# Side-chain replacements in a nanobody against a DUF4276 family protein

The target, a DUF4276 family protein from Thiodictyon: MSRQVRAVVLCEDRAHWHFARAFLVACGWNERQLASGIAPTAKGAAEQWVRDTFPGELRTYRRKASERICLIVIIDGDRQGVETRIKALEAANQRQPTEHVAIFVPCRNIETWVGYLSGLPVDETTAYNQLKKGHSRAKPAVVLADHCTQHRPLADAPPSLIAACTEWALRLADLR

The starting nanobody, numbered sequentially along its chain: EVQLVESGGGLVQAGGSLRLSCVASGIDIDDRVIAWYRQPPGNERDWVATISKGYTRLADSVKGRFTVSRDNAKNTLYLQMNSLEPEDTATYYCWDRSSSIWGQGTLVTVSS

In silico complex, binder last:
């Protein structure tokens, strides 16, 4: 009997969504079971929308926990940092450590991950705006999926990207 | 049926070390996400650590002092506890996320 994981991806923009979708499909998840919750507002307010929406989505996840479901959040750290973003997301409603609720935070923005996974030298302070348009997210996302699922080290990777494999492994991987 | 059996608990002086074992049957631990919890006397269970293949995460209160490992040939998880403090006194349980099965626990007492 084949079971499929239902996932809600709460995120700031389509760049987050396309990366997450490609990553999960590369991990073997069925694309038709993935739903996006993309901030409807301009980018400057998108982070706040994700923070404001997360508590409700966590309650929905908990009501359906007997199903094979998960909640995935992607939120850029920008200039606030990873820890600050996670703390803000959980201010009203905190995850339990073992729930299938994963939070991914590129330290500056997701373009850092795209750059690293495309073979470019990167740091976690530069915005890499040149990677925001005209670039497929599929190939970098597949590279990440291979590393996380095959337990291969990410040499010289941004710390936020290393944390992403850990988050996937401990929150999501057993749902396959 | 899934069974988890913890062992290795006992009385230890503050600053000492213990290694707890969680022997699993009915599952292959290499394919599971398993957590260590502890229940201090008169309190609720607190999360300590989670392990899956190739990845671990520890509660802030035990980082740097505890480590988690596994021996797949023995289908066993280990919790290595160093620099033990009286507040580490608790019954320690392992828990398999997929089955929601708990072990029966092993008591650790840390004396000052």
């Amino acid at each position: 009997m084949s079971r499929q994981v239902r996932a809600v991806v709460l995120c700031e923009d389509r760049a987050h969504w396309h990366f997450a979708r490609a990553f999960l499909v590369a991990c073997g998840w069925n694309e038709r079971q993935l739903a996006s919750g993309i901030a409807p507002t301009a980018k400057g307010a998108a982070e706040q929308w994700v923070r404001d929406t997360f508590p409700g989505e966590l309650r929905t996840y908990r009501r359906k926990a007997s199903e094979r479901i998960c909640l995935i959040v992607i939120i850029d750290g920008d200039r606030q940092g990873v820890e600050t973003r996670i703390k803000a997301l959980e201010a009203a409603n905190q995850r339990q450590p073992t729930e299938h609720v994963a939070i991914f935070v590129p330290c500056r923005n997701i373009e850092t991950w795209v750059g690293y996974l495309s073979g470019l030298p990167v740091d976690e302070t530069t915005a890499y705006n040149q990677l925001k348009k005209g670039h497929s997210r599929a190939k970098p996302a597949v590279v990440l999926a291979d590393h996380c699922t095959q337990h291969r080290p990410l040499a010289d990777a941004p710390p936020s990207l290393i944390a992403a494999c850990t988050e996937w492994a401990l929150r999501l991987a057993d749902l396959r | 049926e899934v069974q988890l059996v913890e062992s290795g608990g006992g009385l230890v002086q503050a600053g000492g070390s213990l290694r707890l074992s969680c022997v699993a049957s009915g599952i292959d631990i290499d394919d599971r996400v398993i957590a260590w919890y502890r229940q201090p006397p008169g309190n609720e269970r607190d999360w300590v650590a989670t392990i899956s293949k190739g990845y671990t995460r520890l509660a802030d209160s035990v980082k740097g002092r505890f480590t988690v490992s596994r021996d797949n040939a023995k289908n066993t998880l280990y919790l290595q506890m160093n620099s033990l403090e009286p507040e580490d006194t608790a019954t320690y349980y392992c828990w398999d996320r997929s089955s929601s099965i708990w072990g029966q626990g092993t008591l650790v007492t840390v004396s000052s």

All structures and binding effects described here were predicted by computation, and none was measured in an experiment.

Mutant 1. S52A came out ahead of the starting design in the prediction. Ser52, in the binder's CDR2, had only grazed Ala169 and Leu170 on a target helix, and alanine did the same. Elsewhere, the binder's Arg97 lost a hydrogen bond to target His100. The contacts did not explain the gain, though shedding a hydroxyl beside nonpolar side chains may have helped. This mutant became the template, the best design so far and the basis for further replacements.

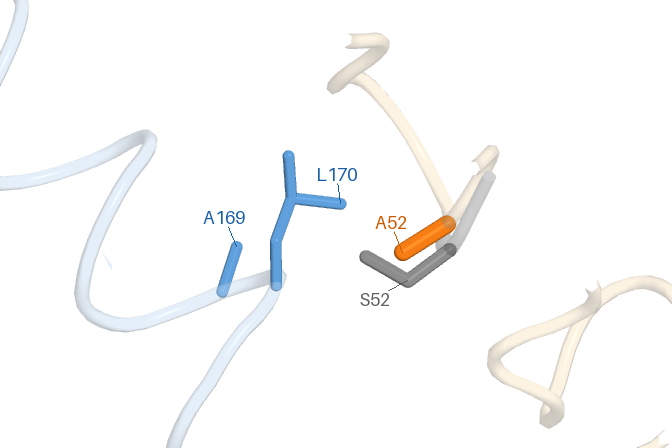
S52A beside Ala169 and Leu170, with the old side chain in gray, the new one in orange and target residues in blue. In every panel, a dashed line is a polar contact in that particular model; the text counts only contacts that most of the models share.

Mutant 2. With R57K, predicted affinity fell sharply. The binder's Arg57, in CDR2, had formed a salt bridge with target Glu167 and rested against Leu170, close to the like charge of Arg171. The lysine mutant could not be placed reliably on the target, so there were no new contacts to interpret. Keeping the positive charge was evidently not enough, and the template stood.

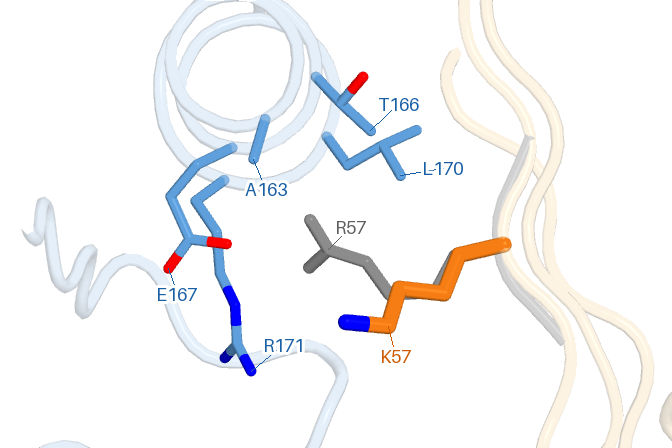
R57K, laid onto the template's pose, near target Thr166, Glu167, Leu170 and Arg171.

Mutant 3. The predicted effect of T50M was positive. Thr50 in CDR2 had scarcely reached target Leu170, whereas methionine lay against both Leu170 and the loop residue Thr98. Its long, flexible, nonpolar side chain probably filled space between the target's helix and loop. In the binder, Arg97 regained its hydrogen bond to target His100, while Tyr55 lost one to the backbone of target Cys148. Met50 joined the template.

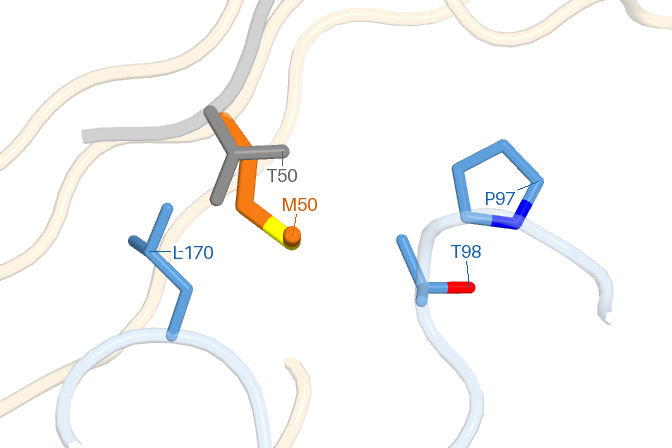
T50M with target Pro97, Thr98 and Leu170.

Mutant 4. A52M came out far behind in the prediction. Methionine made firmer contact with target Leu170 than alanine had, and the binder's Ser98 gained a hydrogen bond to target Asp174. But neighbors in CDR2 gave up packing: Met50 with Leu170, Lys53 with His151, and Tyr55 with Cys165. The new side chain seemed to win its contact at their expense, and Ala52 stayed.

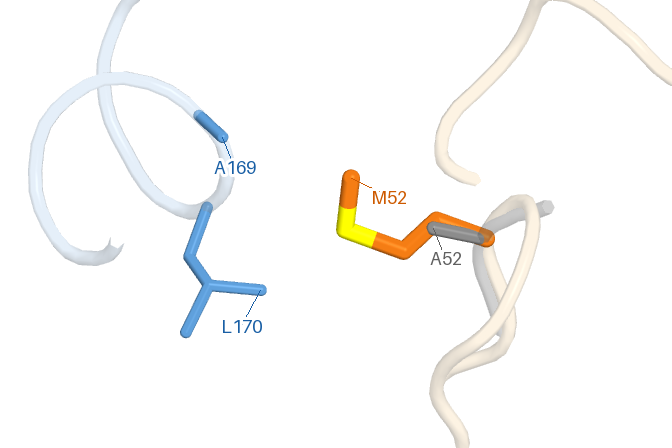
A52M near target Ala169 and Leu170, with the old binder laid onto the new pose.

Mutant 5. R57Q left predicted affinity essentially unchanged. Glutamine kept the contact with target Leu170, gave up the salt bridge to Glu167, and formed a hydrogen bond with Arg171 where like charges had been close. The binder's Arg97 lost its hydrogen bond to target His100. Gains and losses apparently balanced, suggesting that the Glu167 bridge was dispensable. The template kept Arg57.

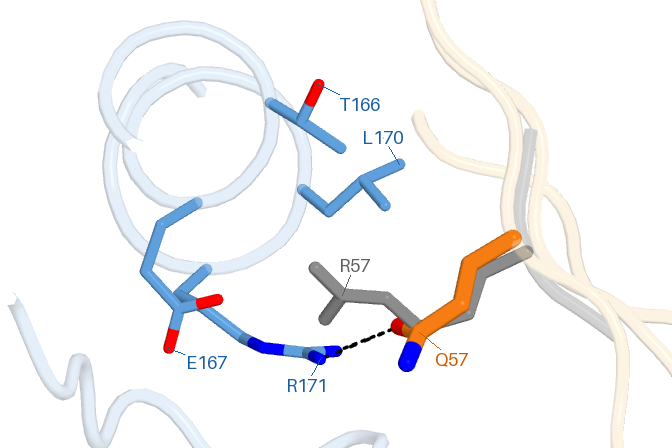
R57Q among target Thr166, Glu167, Leu170 and Arg171.

Mutant 6. For Y55A+W95Y+S98K, predicted affinity was higher. In CDR2, Tyr55 had covered target Cys165, Thr166, Ala169 and Leu170, while alanine touched only Thr166 and Leu170. In CDR3, Tyr95 sat against target Thr98 as tryptophan had. Ser98 had brushed target Asp174, and Lys98 found no lasting partner. The lighter contacts offered no clear explanation, and this mutant alone could not apportion the credit. All three replacements were carried forward.

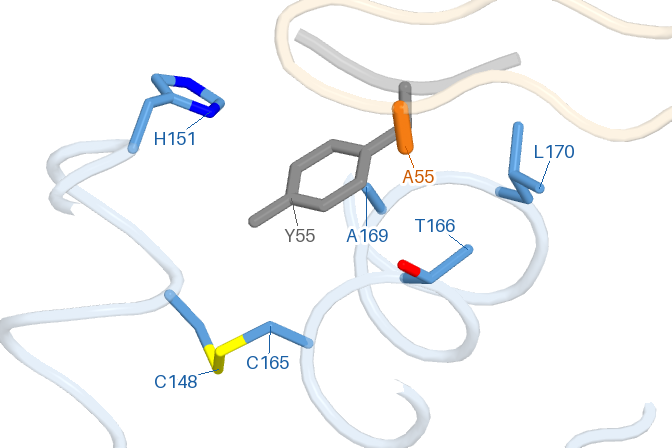
Y55A with target Cys148, His151, Cys165, Thr166, Ala169 and Leu170.

Mutant 7. Predicted affinity fell with A55Y, which reversed one of those replacements. Tyrosine again reached target Cys165 and Ala169, in addition to Thr166 and Leu170, and hydrogen-bonded to the backbone of Cys148. This comparison isolated position 55 and favored alanine despite its smaller footprint. Fitting the ring against the helix may have carried a cost that the contacts did not show. Ala55 remained.

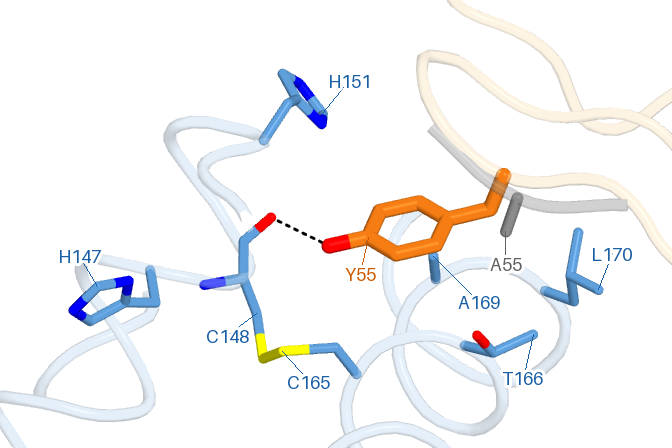
A55Y with target Cys148, Cys165, Thr166, Ala169, Leu170 and nearby residues.

Mutant 8. K53G+G54I+R57Q, all in CDR2, had a negative predicted effect. Lys53 had lain against target His151 and made a backbone hydrogen bond with it, and glycine kept neither interaction. Ile54 had no stable contact where Gly54 had skimmed His151. Gln57 again traded the Glu167 salt bridge for a hydrogen bond to Arg171, and the binder's Ala52 settled against Leu170. Since R57Q had been neutral on an earlier template, losing His151 was the likelier cause. None of these replacements was kept.

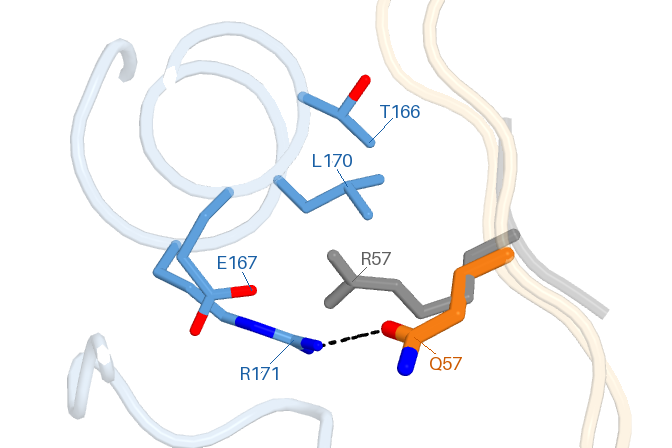
R57Q with target Thr166, Glu167, Leu170 and Arg171.

Mutant 9. Predicted affinity was lower for A35Q. Ala35 in CDR1 had only just reached target Thr98, while glutamine pressed against Pro97 and hydrogen-bonded to its backbone. The binder's Tyr37 and Met50 both lost their packing with Thr98. Its Arg97 moved a backbone hydrogen bond from target Thr98 to Pro97 and came near the like charge of Arg171, while its Val33 gained contact with Leu170. The longer side chain appeared to disturb the fit around Thr98, and Ala35 was retained.

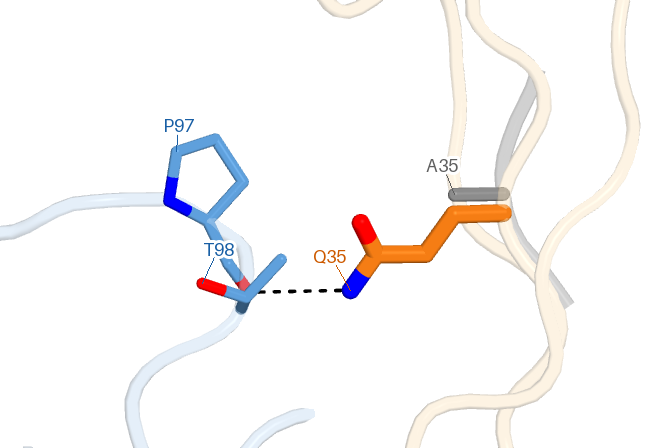
A35Q next to target Pro97 and Thr98.

Mutant 10. G54I on its own came out behind the template in the prediction. Isoleucine made contact with target His151 and Ala169, well beyond glycine's light touch on His151, but the binder's Lys53 lost its backbone hydrogen bond to His151. Glycine can adopt backbone angles that a branched residue resists, so the CDR2 turn may have needed it. Gly54 stayed.

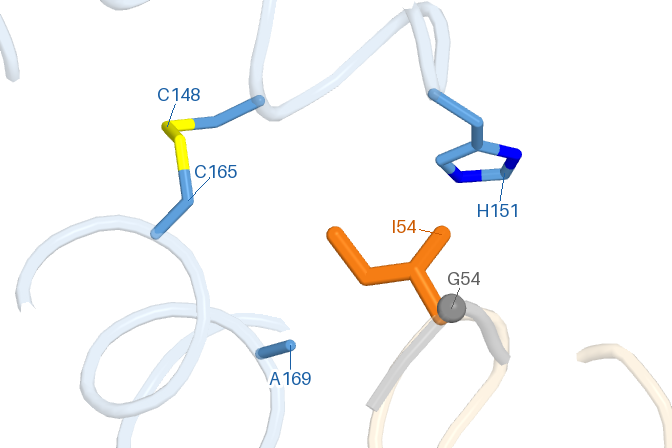
G54I with target Cys148, His151, Cys165 and Ala169.

Mutant 11. For V33E+K53A+R97K, predicted affinity was much lower. No dependable model of the complex emerged, so only the old contacts offered clues. Val33 in CDR1 had rested against target Asp174, where a glutamate would risk repulsion. Lys53 had held His151. Arg97 in CDR3 had formed a salt bridge with Asp174, touched Thr98 and His100, and hydrogen-bonded to the backbones of Thr98 and Leu170, a network that lysine's single amino group would struggle to reproduce. No one replacement could be blamed, and the template was unchanged.

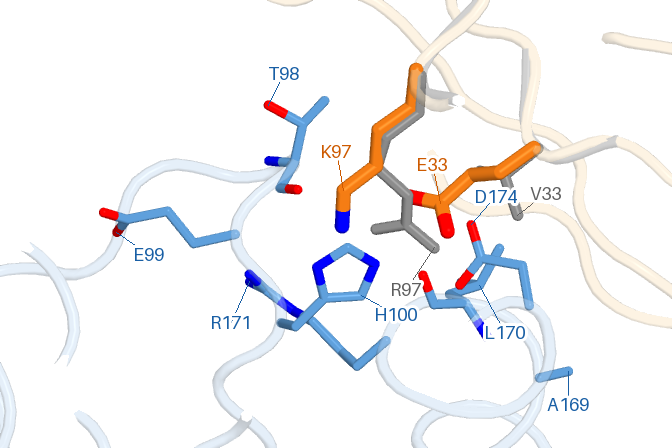
R97K and V33E, laid onto the template's pose, near target Thr98, His100, Leu170 and Asp174.

Mutant 12. The predicted effect of A55V was strongly negative. Valine touched target Thr166 and Leu170 just as alanine had, but the backbone hydrogen bond between the binder's Lys53 and target His151 disappeared. A side chain branching so near the backbone may have shifted the CDR2 turn, although the contacts only partly accounted for so large a drop. Alanine was kept.

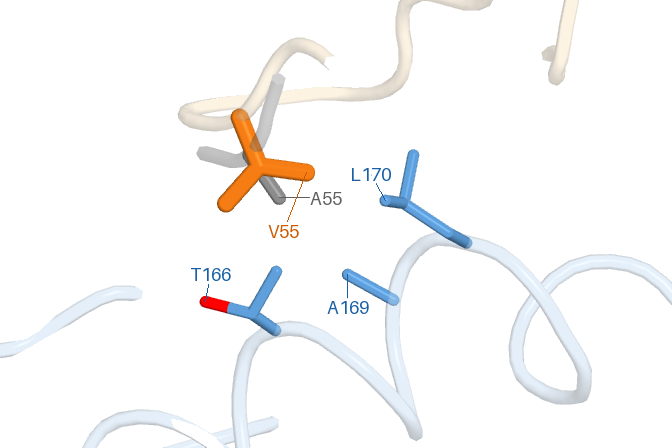
A55V against target Thr166, Ala169 and Leu170.

Mutant 13. Predicted affinity dropped with K53G+A55Y+Y95W. Gly53 lost lysine's hold on target His151. Tyr55 reached His151, Cys165, Thr166 and Ala169, but lacked alanine's contact with Leu170. Trp95 met target Thr98 much as tyrosine had. The outcome agreed with the earlier cost of tyrosine at 55, though the three effects could not be separated. The template stood.

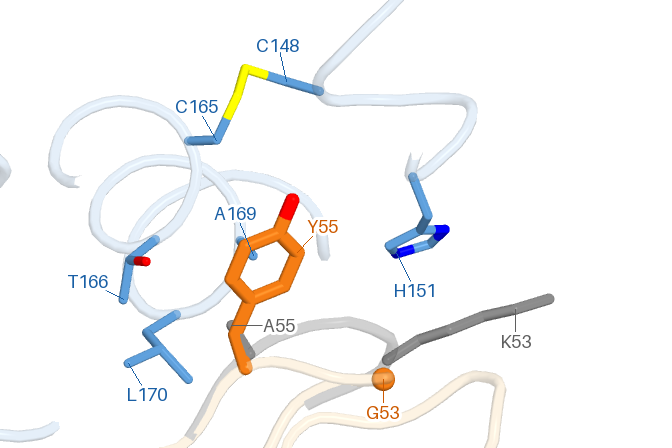
A55Y and K53G near target His151, Cys165, Thr166, Ala169 and Leu170.

Mutant 14. With R57E, predicted affinity rose. Glutamate gave up arginine's salt bridge to target Glu167 and formed one with Arg171, turning a likely repulsion into an attraction. It kept the contact with Leu170, against which the binder's Ala52 now also settled. Since lysine had fared badly here and glutamine had been neutral, Arg171 seemed the more rewarding of the two charged partners. Glu57 entered the template.

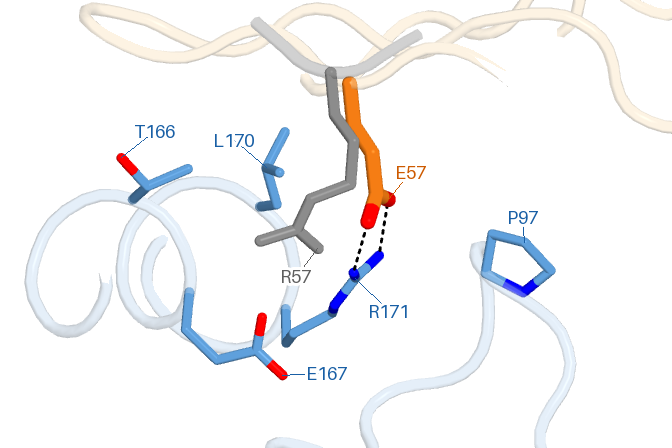
R57E with target Glu167, Leu170, Arg171 and nearby residues.

Mutant 15. R97Q came out a long way behind in the prediction. Glutamine preserved the hydrogen bond to the backbone of target Thr98 and the contact with His100. It lost the Asp174 salt bridge, the hydrogen bond to the Leu170 backbone, and packing with Thr98 and Arg171, while the binder's Ala52 slipped off Leu170. Arginine's reach and charge apparently let it tie the target's loop and helix together, and it was retained.

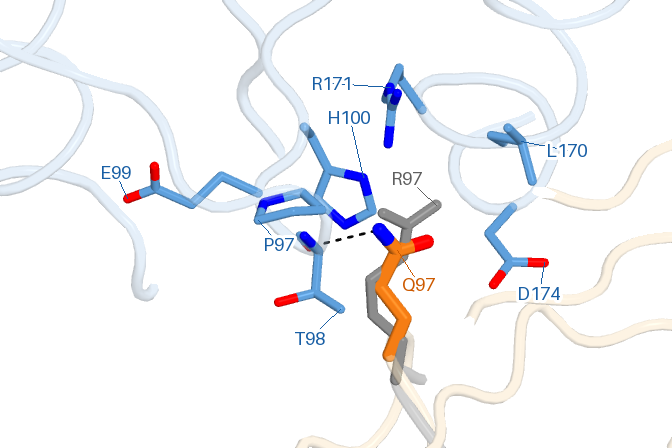
R97Q among target Thr98, His100, Leu170, Arg171 and Asp174.

Mutant 16. Predicted affinity held about level with A52H. Alanine had been in contact with target Ala169 and Leu170, whereas histidine leaned on Ala169 and hydrogen-bonded to its backbone. The binder's Glu57 lost contact with Leu170 and drew near the like charge of Glu167. The new bond may have offset those costs, so the trouble with methionine here was probably more than size alone. The template kept Ala52.

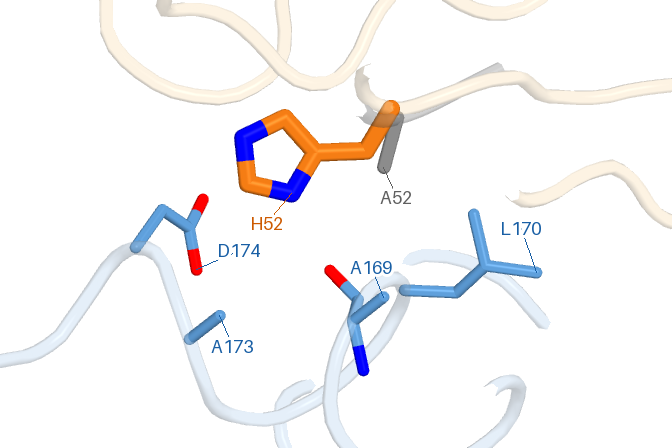
A52H with target Ala169, Leu170, Ala173 and Asp174.

Mutant 17. When A55Y was made on the template carrying Glu57, predicted affinity fell steeply. Tyrosine again added target Cys165 and Ala169 to alanine's contacts and hydrogen-bonded to the Cys148 backbone, but the binder's Ala52 lost its contact with Leu170. As with valine, extra bulk at 55 may have kept CDR2 from seating well. Ala55 stayed.

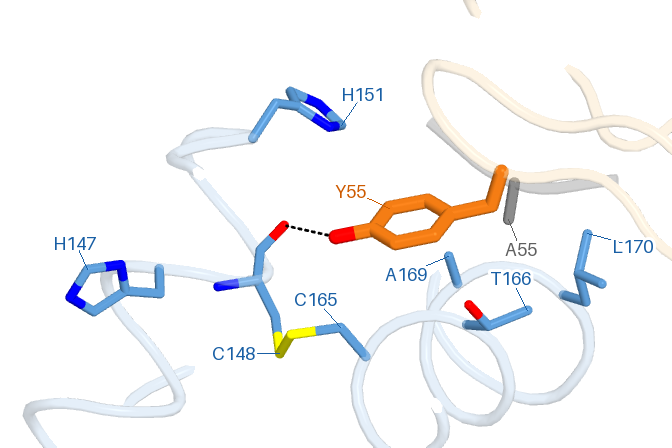
A55Y beside target Cys148, His151, Cys165, Thr166, Ala169 and Leu170.

The best design overall was mutant 14, which carried T50M+S52A+Y55A+R57E+W95Y+S98K. It came out far ahead of the starting nanobody in the prediction, and its interface was modelled with confidence.

Its sequence: EVQLVESGGGLVQAGGSLRLSCVASGIDIDDRVIAWYRQPPGNERDWVAMIAKGATELADSVKGRFTVSRDNAKNTLYLQMNSLEPEDTATYYCYDRKSSIWGQGTLVTVSS

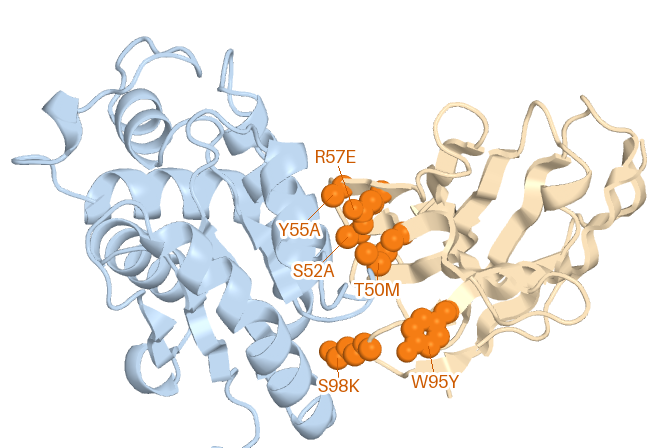
The final complex, with the target in pale blue, the binder in pale orange and the side chains that differ from the start as orange spheres.

Taken together, the predictions favored a binder that spanned the target's helix from Thr166 to Asp174 and its loop from Pro97 to His100. Arginine at binder position 97 linked the two through backbone hydrogen bonds and a salt bridge to Asp174. A long nonpolar side chain, Met50, joined target Leu170 to Pro97 and Thr98. Framework residues Tyr37 and Trp47 supported that loop, though neither was varied. In CDR2, the predictions favored alanine at 55, alanine or histidine at 52, and an acid at 57 to pair with target Arg171. They also favored keeping Lys53 and Gly54, and with them the backbone hydrogen bond to target His151. The separate value of the binder's Tyr95, Lys98 and Val33 remained unknown.

The predictions argued against tyrosine or valine at 55, isoleucine at 54, methionine at 52, lysine at 57, and glutamine at 35 or 97. Above all, they disfavored larger side chains that gained contacts of their own while loosening their neighbors' hold on target Thr98, His151 or Leu170.